Researcher: A threonine sits where a loop runs into a helix at this site on the target, an archaeal Fido domain-containing protein. The target sequence is: MARIYAKTLTKEAIITINKQFHEGLLRNEAELEYVVFKVANTRGVDRKAATLLMEIARRHPFADGNKRTAFESMLAFLELNGKKLIVGETSRFNVVVWSVKPKTSIEEIVIWIANHTRGG

The starting minibinder, 66 residues long, is: LRRYLRALREAAARTTDLKVIAESFERQDRALRAEPGGTPQGRRDARELLRLFLELAHEAHVRSRQ

Backbone model:
Amino acid sequence: MARIYAKTLTKEAIITINKQFHEGLLRNEAELEYVVFKVANTRGVDRKAATLLMEIARRHPFADGNKRTAFESMLAFLELNGKKLIVGETSRFNVVVWSVKPKTSIEEIVIWIANHTRGG
Amino acid sequence: LRRYLRALREAAARTTDLKVIAESFERQDRALRAEPGGTPQGRRDARELLRLFLELAHEAHVRSRQ
Repeated sequence: MARIYAKTLTKEAIITINKQFHEGLLRNEAELEYVVFKVANTRGVDRKAATLLMEIARRHPFADGNKRTAFESMLAFLELNGKKLIVGETSRFNVVVWSVKPKTSIEEIVIWIANHTRGG
Repeated sequence: LRRYLRALREAAARTTDLKVIAESFERQDRALRAEPGGTPQGRRDARELLRLFLELAHEAHVRSRQ
């Protein structure tokens, strides 16, 4: 019987991702813990990825690099789960800016992810 | 690159403590990046090491829950 569930990014993995271009310094560790909790309680790889992007970018758990960490965490999560995001540099910045706008829904981000990923 | 991947796998085999595994990754990543930076091969190697870390961290997380 094939096992079907998403692989996860731990809190430590997300901190390590921030350390790739910043210090890994948390402004508020509880905010990062909540992001991990919310992702764990979200169904679906694409929706989990969208949640990572939106929650890290909006909650600012790190002292620096929250938007970049949000994108890179989403990318790493998708890759861990067999999906490859196909986007250029301009689109990577734009999706993060879009994701933090008050009117942007998670459903819109999920659709965007689905339209820009390959593999699976 | 193989030396760094092996060291990380060995660290992850000894423990499920994610902080210890992350510290091992950081040591290997720092050593890898101490070579002249900016080459396409160096960037690919750094990405591969990160990818392995993320897989091993997930596996350790799963083991720790069981």

How should I read the comparisons?

Modeller: Every gain, loss or tie is a computed estimate, as is every structure, and none is measured. Each step mutates the binder and is compared with the baseline, the best design so far.

Researcher: What do L18K, F25M and H58Y do?

Modeller: They underperform badly in silico. Originally, L18 lies against target T10 and E12, and F25 against target T16 and Q20. H58 rests on target K7 and hydrogen-bonds to the backbone of target T8. The variant has no reliable placement, so its contacts are unknown.

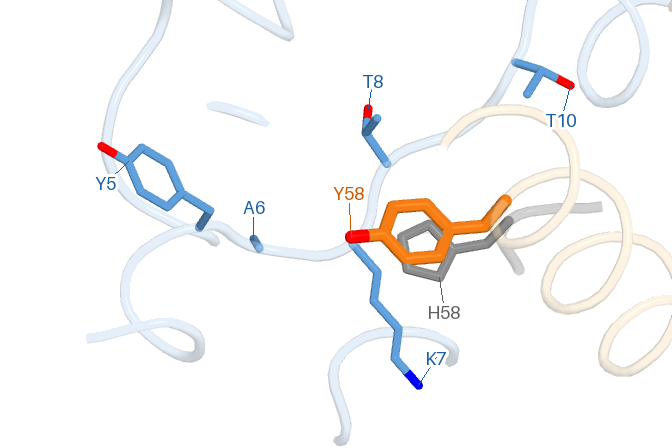
H58Y is shown near target Y5, A6, K7, T8 and T10, with the old side chain gray, the new one orange and target residues blue. Each close-up shows one of several predicted models, with close polar atoms joined by dashes; a bond that most other predictions lack is treated as absent in the text.

Researcher: And F25R, D29E and F53P?

Modeller: This set also underperforms heavily, with no dependable pose. D29 only grazes target Q20 in the baseline, but F25 and F53 both cover target T16. Burying a charge there and putting proline into helix 3 could each be costly.

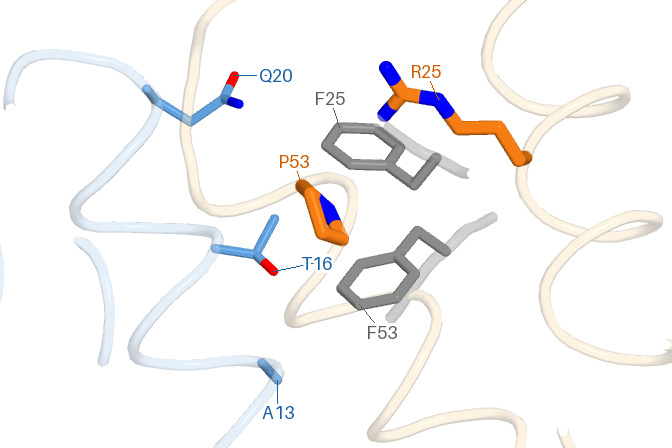
F53P and F25R are overlaid on the earlier pose beside target A13, T16 and Q20.

Researcher: What about A57Q alone?

Modeller: It outperforms the start by a wide margin in silico and becomes the baseline. Alanine on helix 3 scarcely reaches target T10, whereas glutamine hydrogen-bonds to it. The longer side chain and its amide probably suit that polar threonine. Binder E55 also gains packing against target K7.

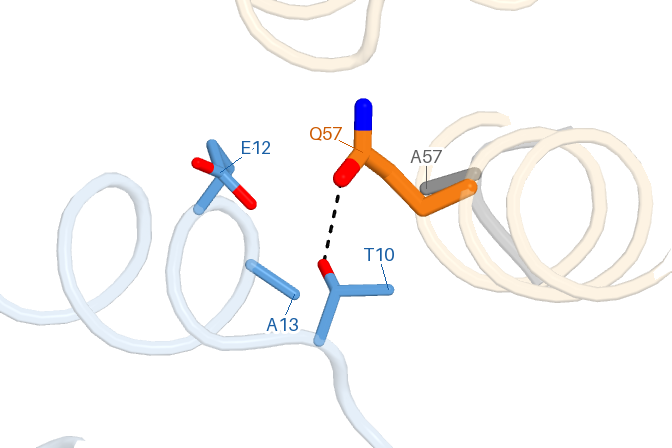
A57Q appears with target T10, E12 and A13.

Researcher: How do F25N, R47K and H58E fare?

Modeller: They underperform severely, and the binder cannot be placed with confidence. R47 only brushes target E79, so the likelier costs are losing the F25 ring from target T16 and the histidine from target K7 and T8.

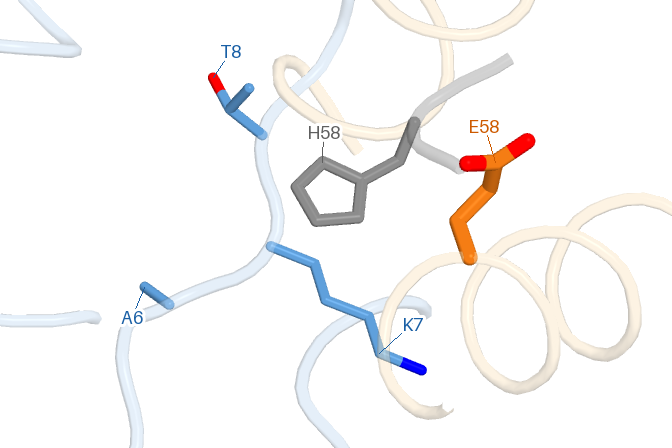
H58E is superimposed on the earlier pose near target A6, K7 and T8.

Researcher: Suppose the step is D29G, Q57S and H61F.

Modeller: The variant greatly underperforms. S57 still hydrogen-bonds to target T10, and F61 packs there as histidine does. G29 loses a faint touch on target Q20, and binder E55 stops packing against target K7. These small shifts hardly explain the drop, though glycine may loosen helix 2.

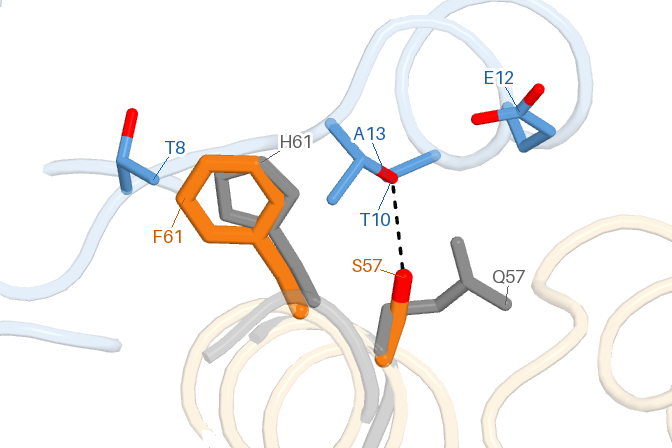
Q57S and H61F are drawn with target T8, T10, E12 and A13.

Researcher: What does D29L do by itself?

Modeller: It roughly ties in silico and is not kept. Leucine, like aspartate, only skims target Q20, which suggests that the charge here matters little. Binder E55 loses its packing on target K7 without evident cost.

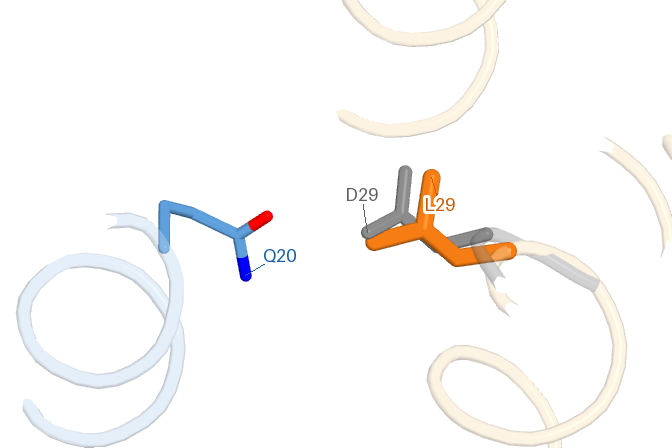
D29L is shown beside target Q20.

Researcher: And F25S, L54W and E55L?

Modeller: Together they underperform sharply and leave the pose uncertain. In the baseline, L54 nestles among target L9, A13 and A76, while E55 forms a salt bridge with target K7. Tryptophan may crowd that patch, leucine cannot pair with a charge, and serine offers target T16 little cover.

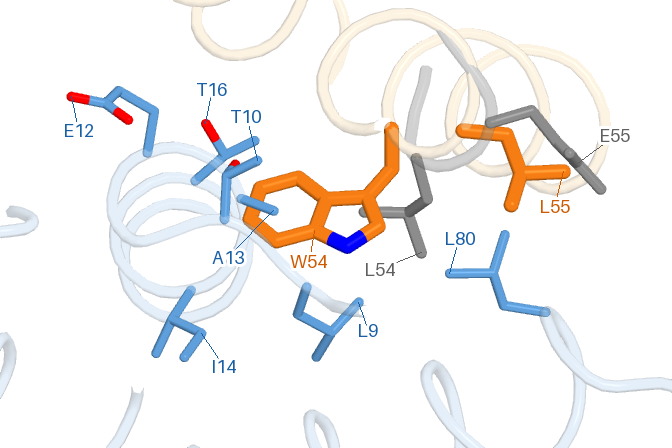
L54W and E55L are laid onto the earlier pose near target L9, A13 and L80.

Researcher: How about L18G, F25N and D29Y?

Modeller: That combination underperforms. Y29 gains packing on target Q20, but G18 and N25 barely reach target E12 and T16, which their predecessors cover. Binder R33 loses its hydrogen bond to target Q20, and F53 leaves target A13. The losses seem to outweigh the new contact.

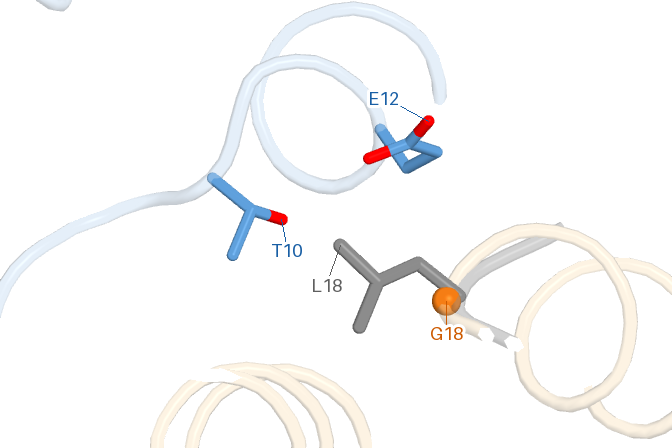
L18G appears with target T10 and E12.

Researcher: What comes of L18H, L54V and H58Q?

Modeller: They underperform by a long way. Q58 preserves the histidine's contacts, and H18 keeps target E12 but not T10. The shorter V54 trades target L9, A13 and A76 for L80. Binder Q57 and E55 lose their polar links to target T10 and K7, perhaps because helix 3 shifts.

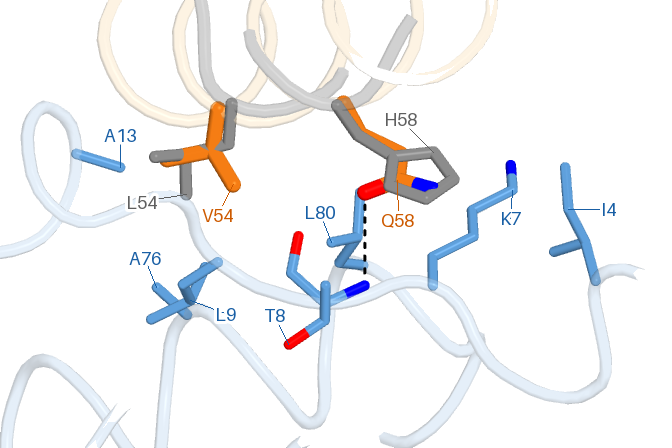
H58Q and L54V are shown with target K7, T8, L9, A13, A76 and L80.

Researcher: And A22L, R33T and L54F?

Modeller: In silico they underperform drastically, with no trustworthy pose. Larger side chains may not fit where A22 skims target T16 or where L54 meets target L9, A13 and A76. Threonine is also probably too short to replace R33's hydrogen bond to target Q20.

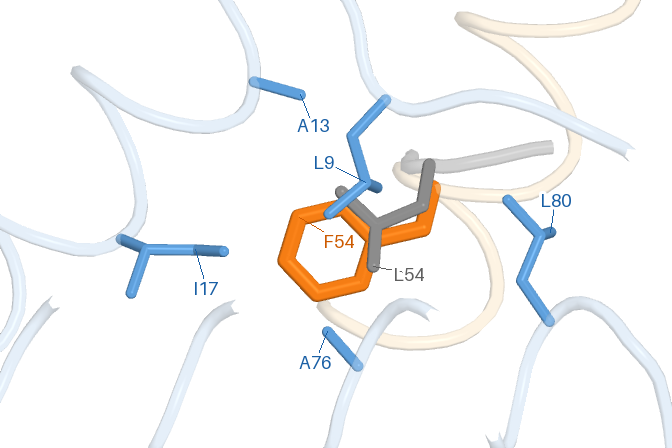
L54F is drawn among target L9, A13, I17, A76 and L80.

Researcher: What happens with E26D, Q57L and H61N?

Modeller: This step underperforms. D26 retains the salt bridge to target K19, and N61 still lies against target T10. L57 packs across target T10, E12 and A13 but gives up the hydrogen bond, while binder F53 leaves target A13. Extra nonpolar contact may not make up for those losses.

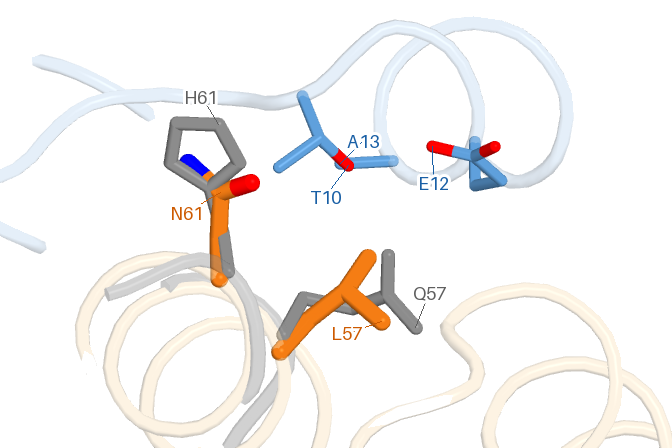
Q57L and H61N appear beside target T10, E12 and A13.

Researcher: Consider F25L, F53Q and L54R.

Modeller: They strongly underperform, and no convincing placement emerges. The original residues form a nonpolar face over target L9, A13, T16 and A76. Glutamine and arginine would probably shed water there without finding enough polar partners.

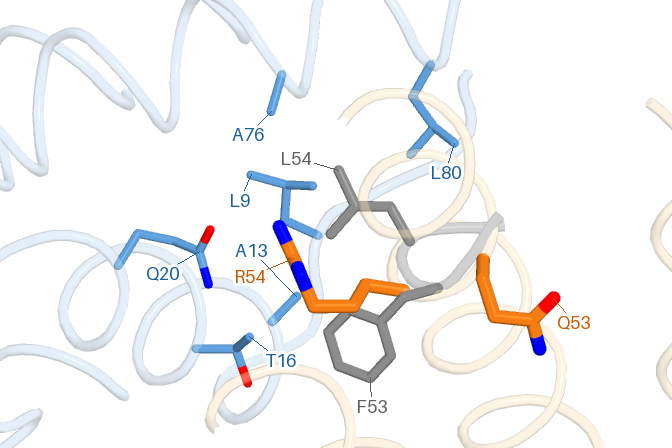
L54R and F53Q are overlaid on the earlier pose near target L9, A13, T16 and A76.

Researcher: What about E26Y alone?

Modeller: It underperforms in silico. Tyrosine hydrogen-bonds to target T16 and lies against target T16 and K19, but the salt bridge to that lysine disappears. Binder F25 and Q57 gain packing while E55 loses some. More contacts evidently need not help, and the bulky ring may fit this spot poorly.

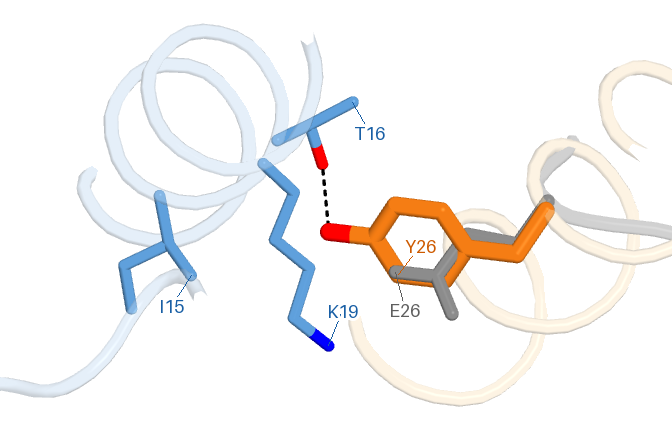
E26Y is shown with target I15, T16 and K19.

Researcher: And the binder mutations K19Y, F25S and R51A?

Modeller: The result underperforms heavily, with its pose unresolved. In the baseline, binder K19 rests against target E12, and R51 forms a salt bridge with target E79. Removing two positive charges near those acids could hurt, as could taking the F25 ring off target T16.

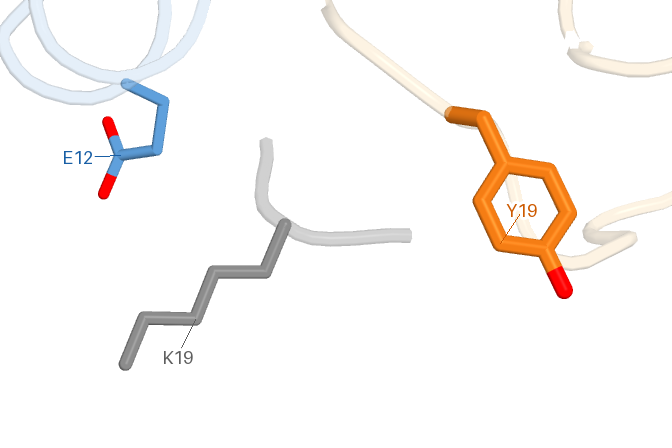
Binder K19Y is superimposed on the earlier pose beside target E12.

Researcher: How do E26Q, D29K and L50F fare?

Modeller: They outperform the baseline in silico, and all three are carried forward. L50 has no lasting target contact, whereas F50 reaches target I17, plausibly extending the hydrophobic face. Q26 gives up the salt bridge to target K19, and K29 only brushes target K19 and Q20. Binder R51 and H61 gain packing on target E79 and T8 respectively, while R33 loses its bond to target Q20 and L54 leaves target L9. The new ring is an appealing explanation, but no variant isolates it.

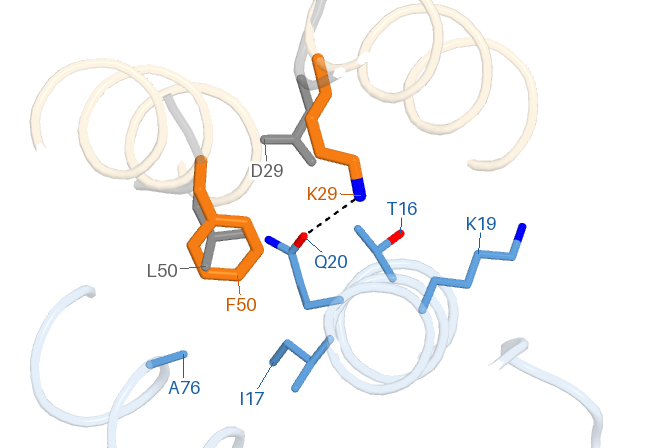
L50F and D29K appear with target T16, I17, K19, Q20 and A76.

Researcher: What does E23D do?

Modeller: It comes out about level, so the baseline stands. Neither acid makes a steady contact with the target, which is probably why length matters little.

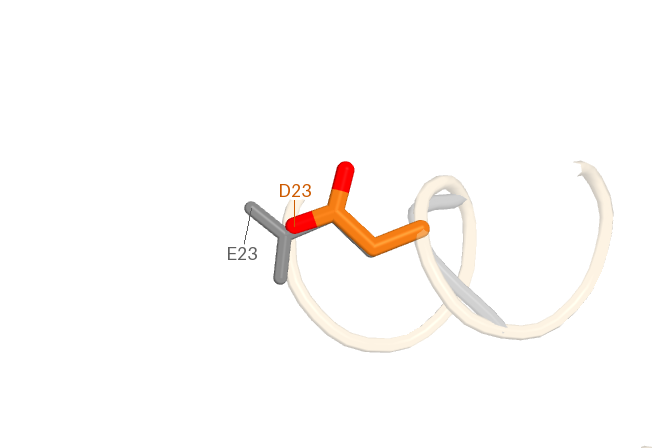
E23D is shown with no target residue close enough to draw.

Researcher: And Y4Q, L18G and P36E?

Modeller: This trio outperforms in silico and becomes the baseline. Binder positions 4, in helix 1, and 36, in a loop, have no steady target contact before or after. G18 gives up leucine's packing on target T10 and E12, merely grazing the latter. The contacts do not explain the gain.

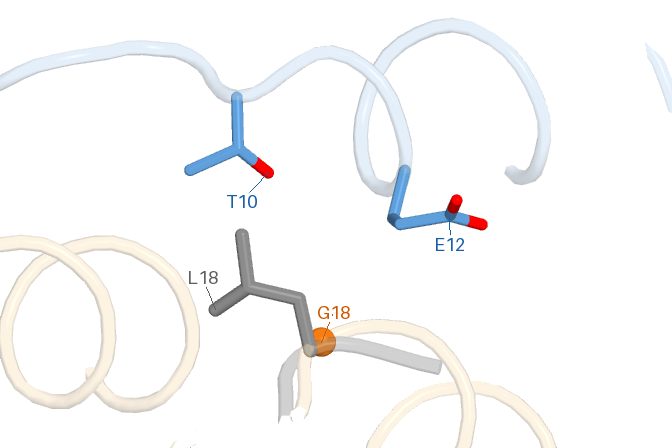
L18G is drawn beside target T10 and E12.

Researcher: What about G18H, L54M and H61Y?

Modeller: They underperform. H18 restores packing on target E12, M54 reaches target L9 as well as A76, and Y61 stays against target T8 like the histidine. With contacts kept or added, the cause is unclear.

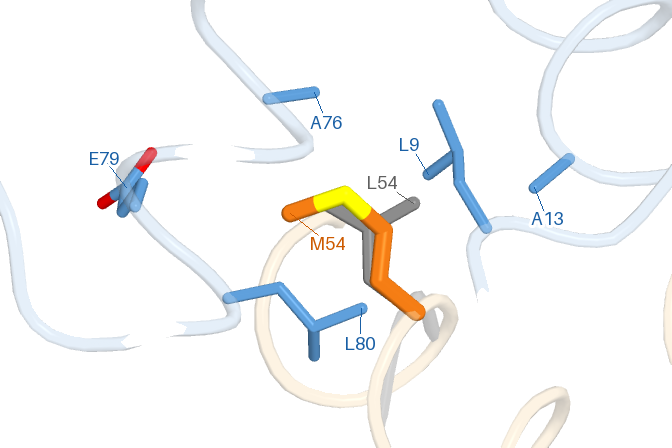
L54M appears among target L9, A13, A76, E79 and L80.

Researcher: And F25D, F50I and F53A?

Modeller: These underperform by a large margin, with no credible pose. In the baseline, F25 covers target T16, F50 covers target I17 and Q20, and F53 covers target A13 and T16. Removing all three rings and adding a charge probably dismantles the central packing.

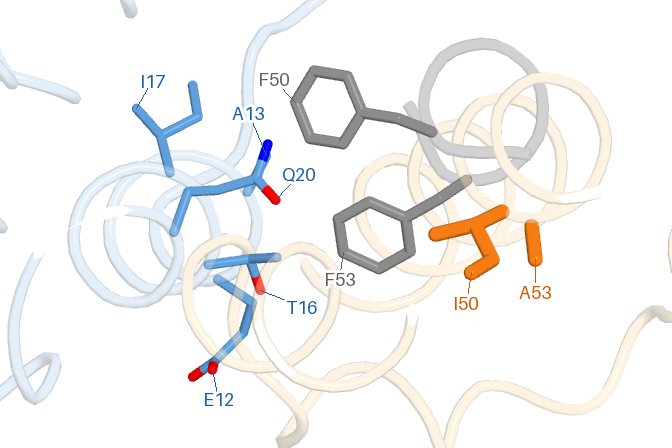
F53A and F50I are laid onto the earlier pose near target A13, T16, I17 and Q20.

Researcher: Which design is best overall?

Modeller: It carries Y4Q, L18G, E26Q, D29K, P36E, L50F and A57Q. It far outperforms the start in silico, and its interface is predicted with confidence. Its sequence is: LRRQLRALREAAARTTDGKVIAESFQRQKRALRAEEGGTPQGRRDARELFRLFLELQHEAHVRSRQ

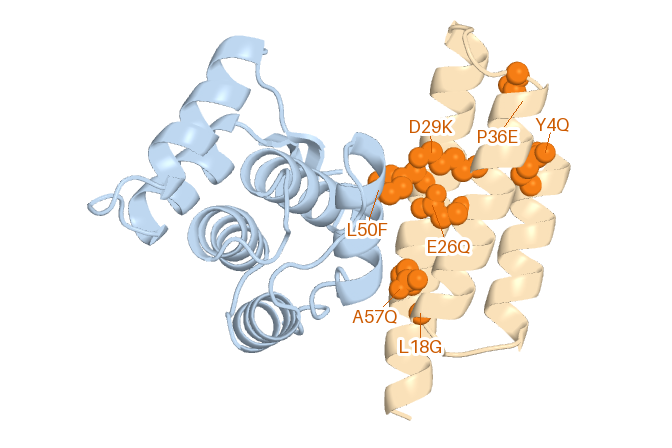
The final complex is shown with the target pale blue, the binder pale orange and side chains that differ from the start as orange spheres.

Researcher: So what does this target want from a binder?

Modeller: The predictions favor a hydrophobic centre with polar partners around it. Binder F25, F50 and F53 lay aromatic rings over target A13, T16, I17 and Q20, and a medium-sized leucine at binder position 54 meets target A76. At the target loop, they favor glutamine at binder position 57 to hydrogen-bond with target T10, the only gain traced to a single mutation. Beside it, H58 bonds to the backbone of target T8, and H61 packs against that residue. Around the edge, binder E55 and R51 pair with target K7 and E79, binder K19 rests on target E12, and binder K29 hydrogen-bonds to target Q20.

The predictions disfavor stripping out the rings, putting charges or proline into the nonpolar face, and replacing binder L54, although those lessons all come from combined mutations. Tyrosine at binder position 26 is disfavored on its own.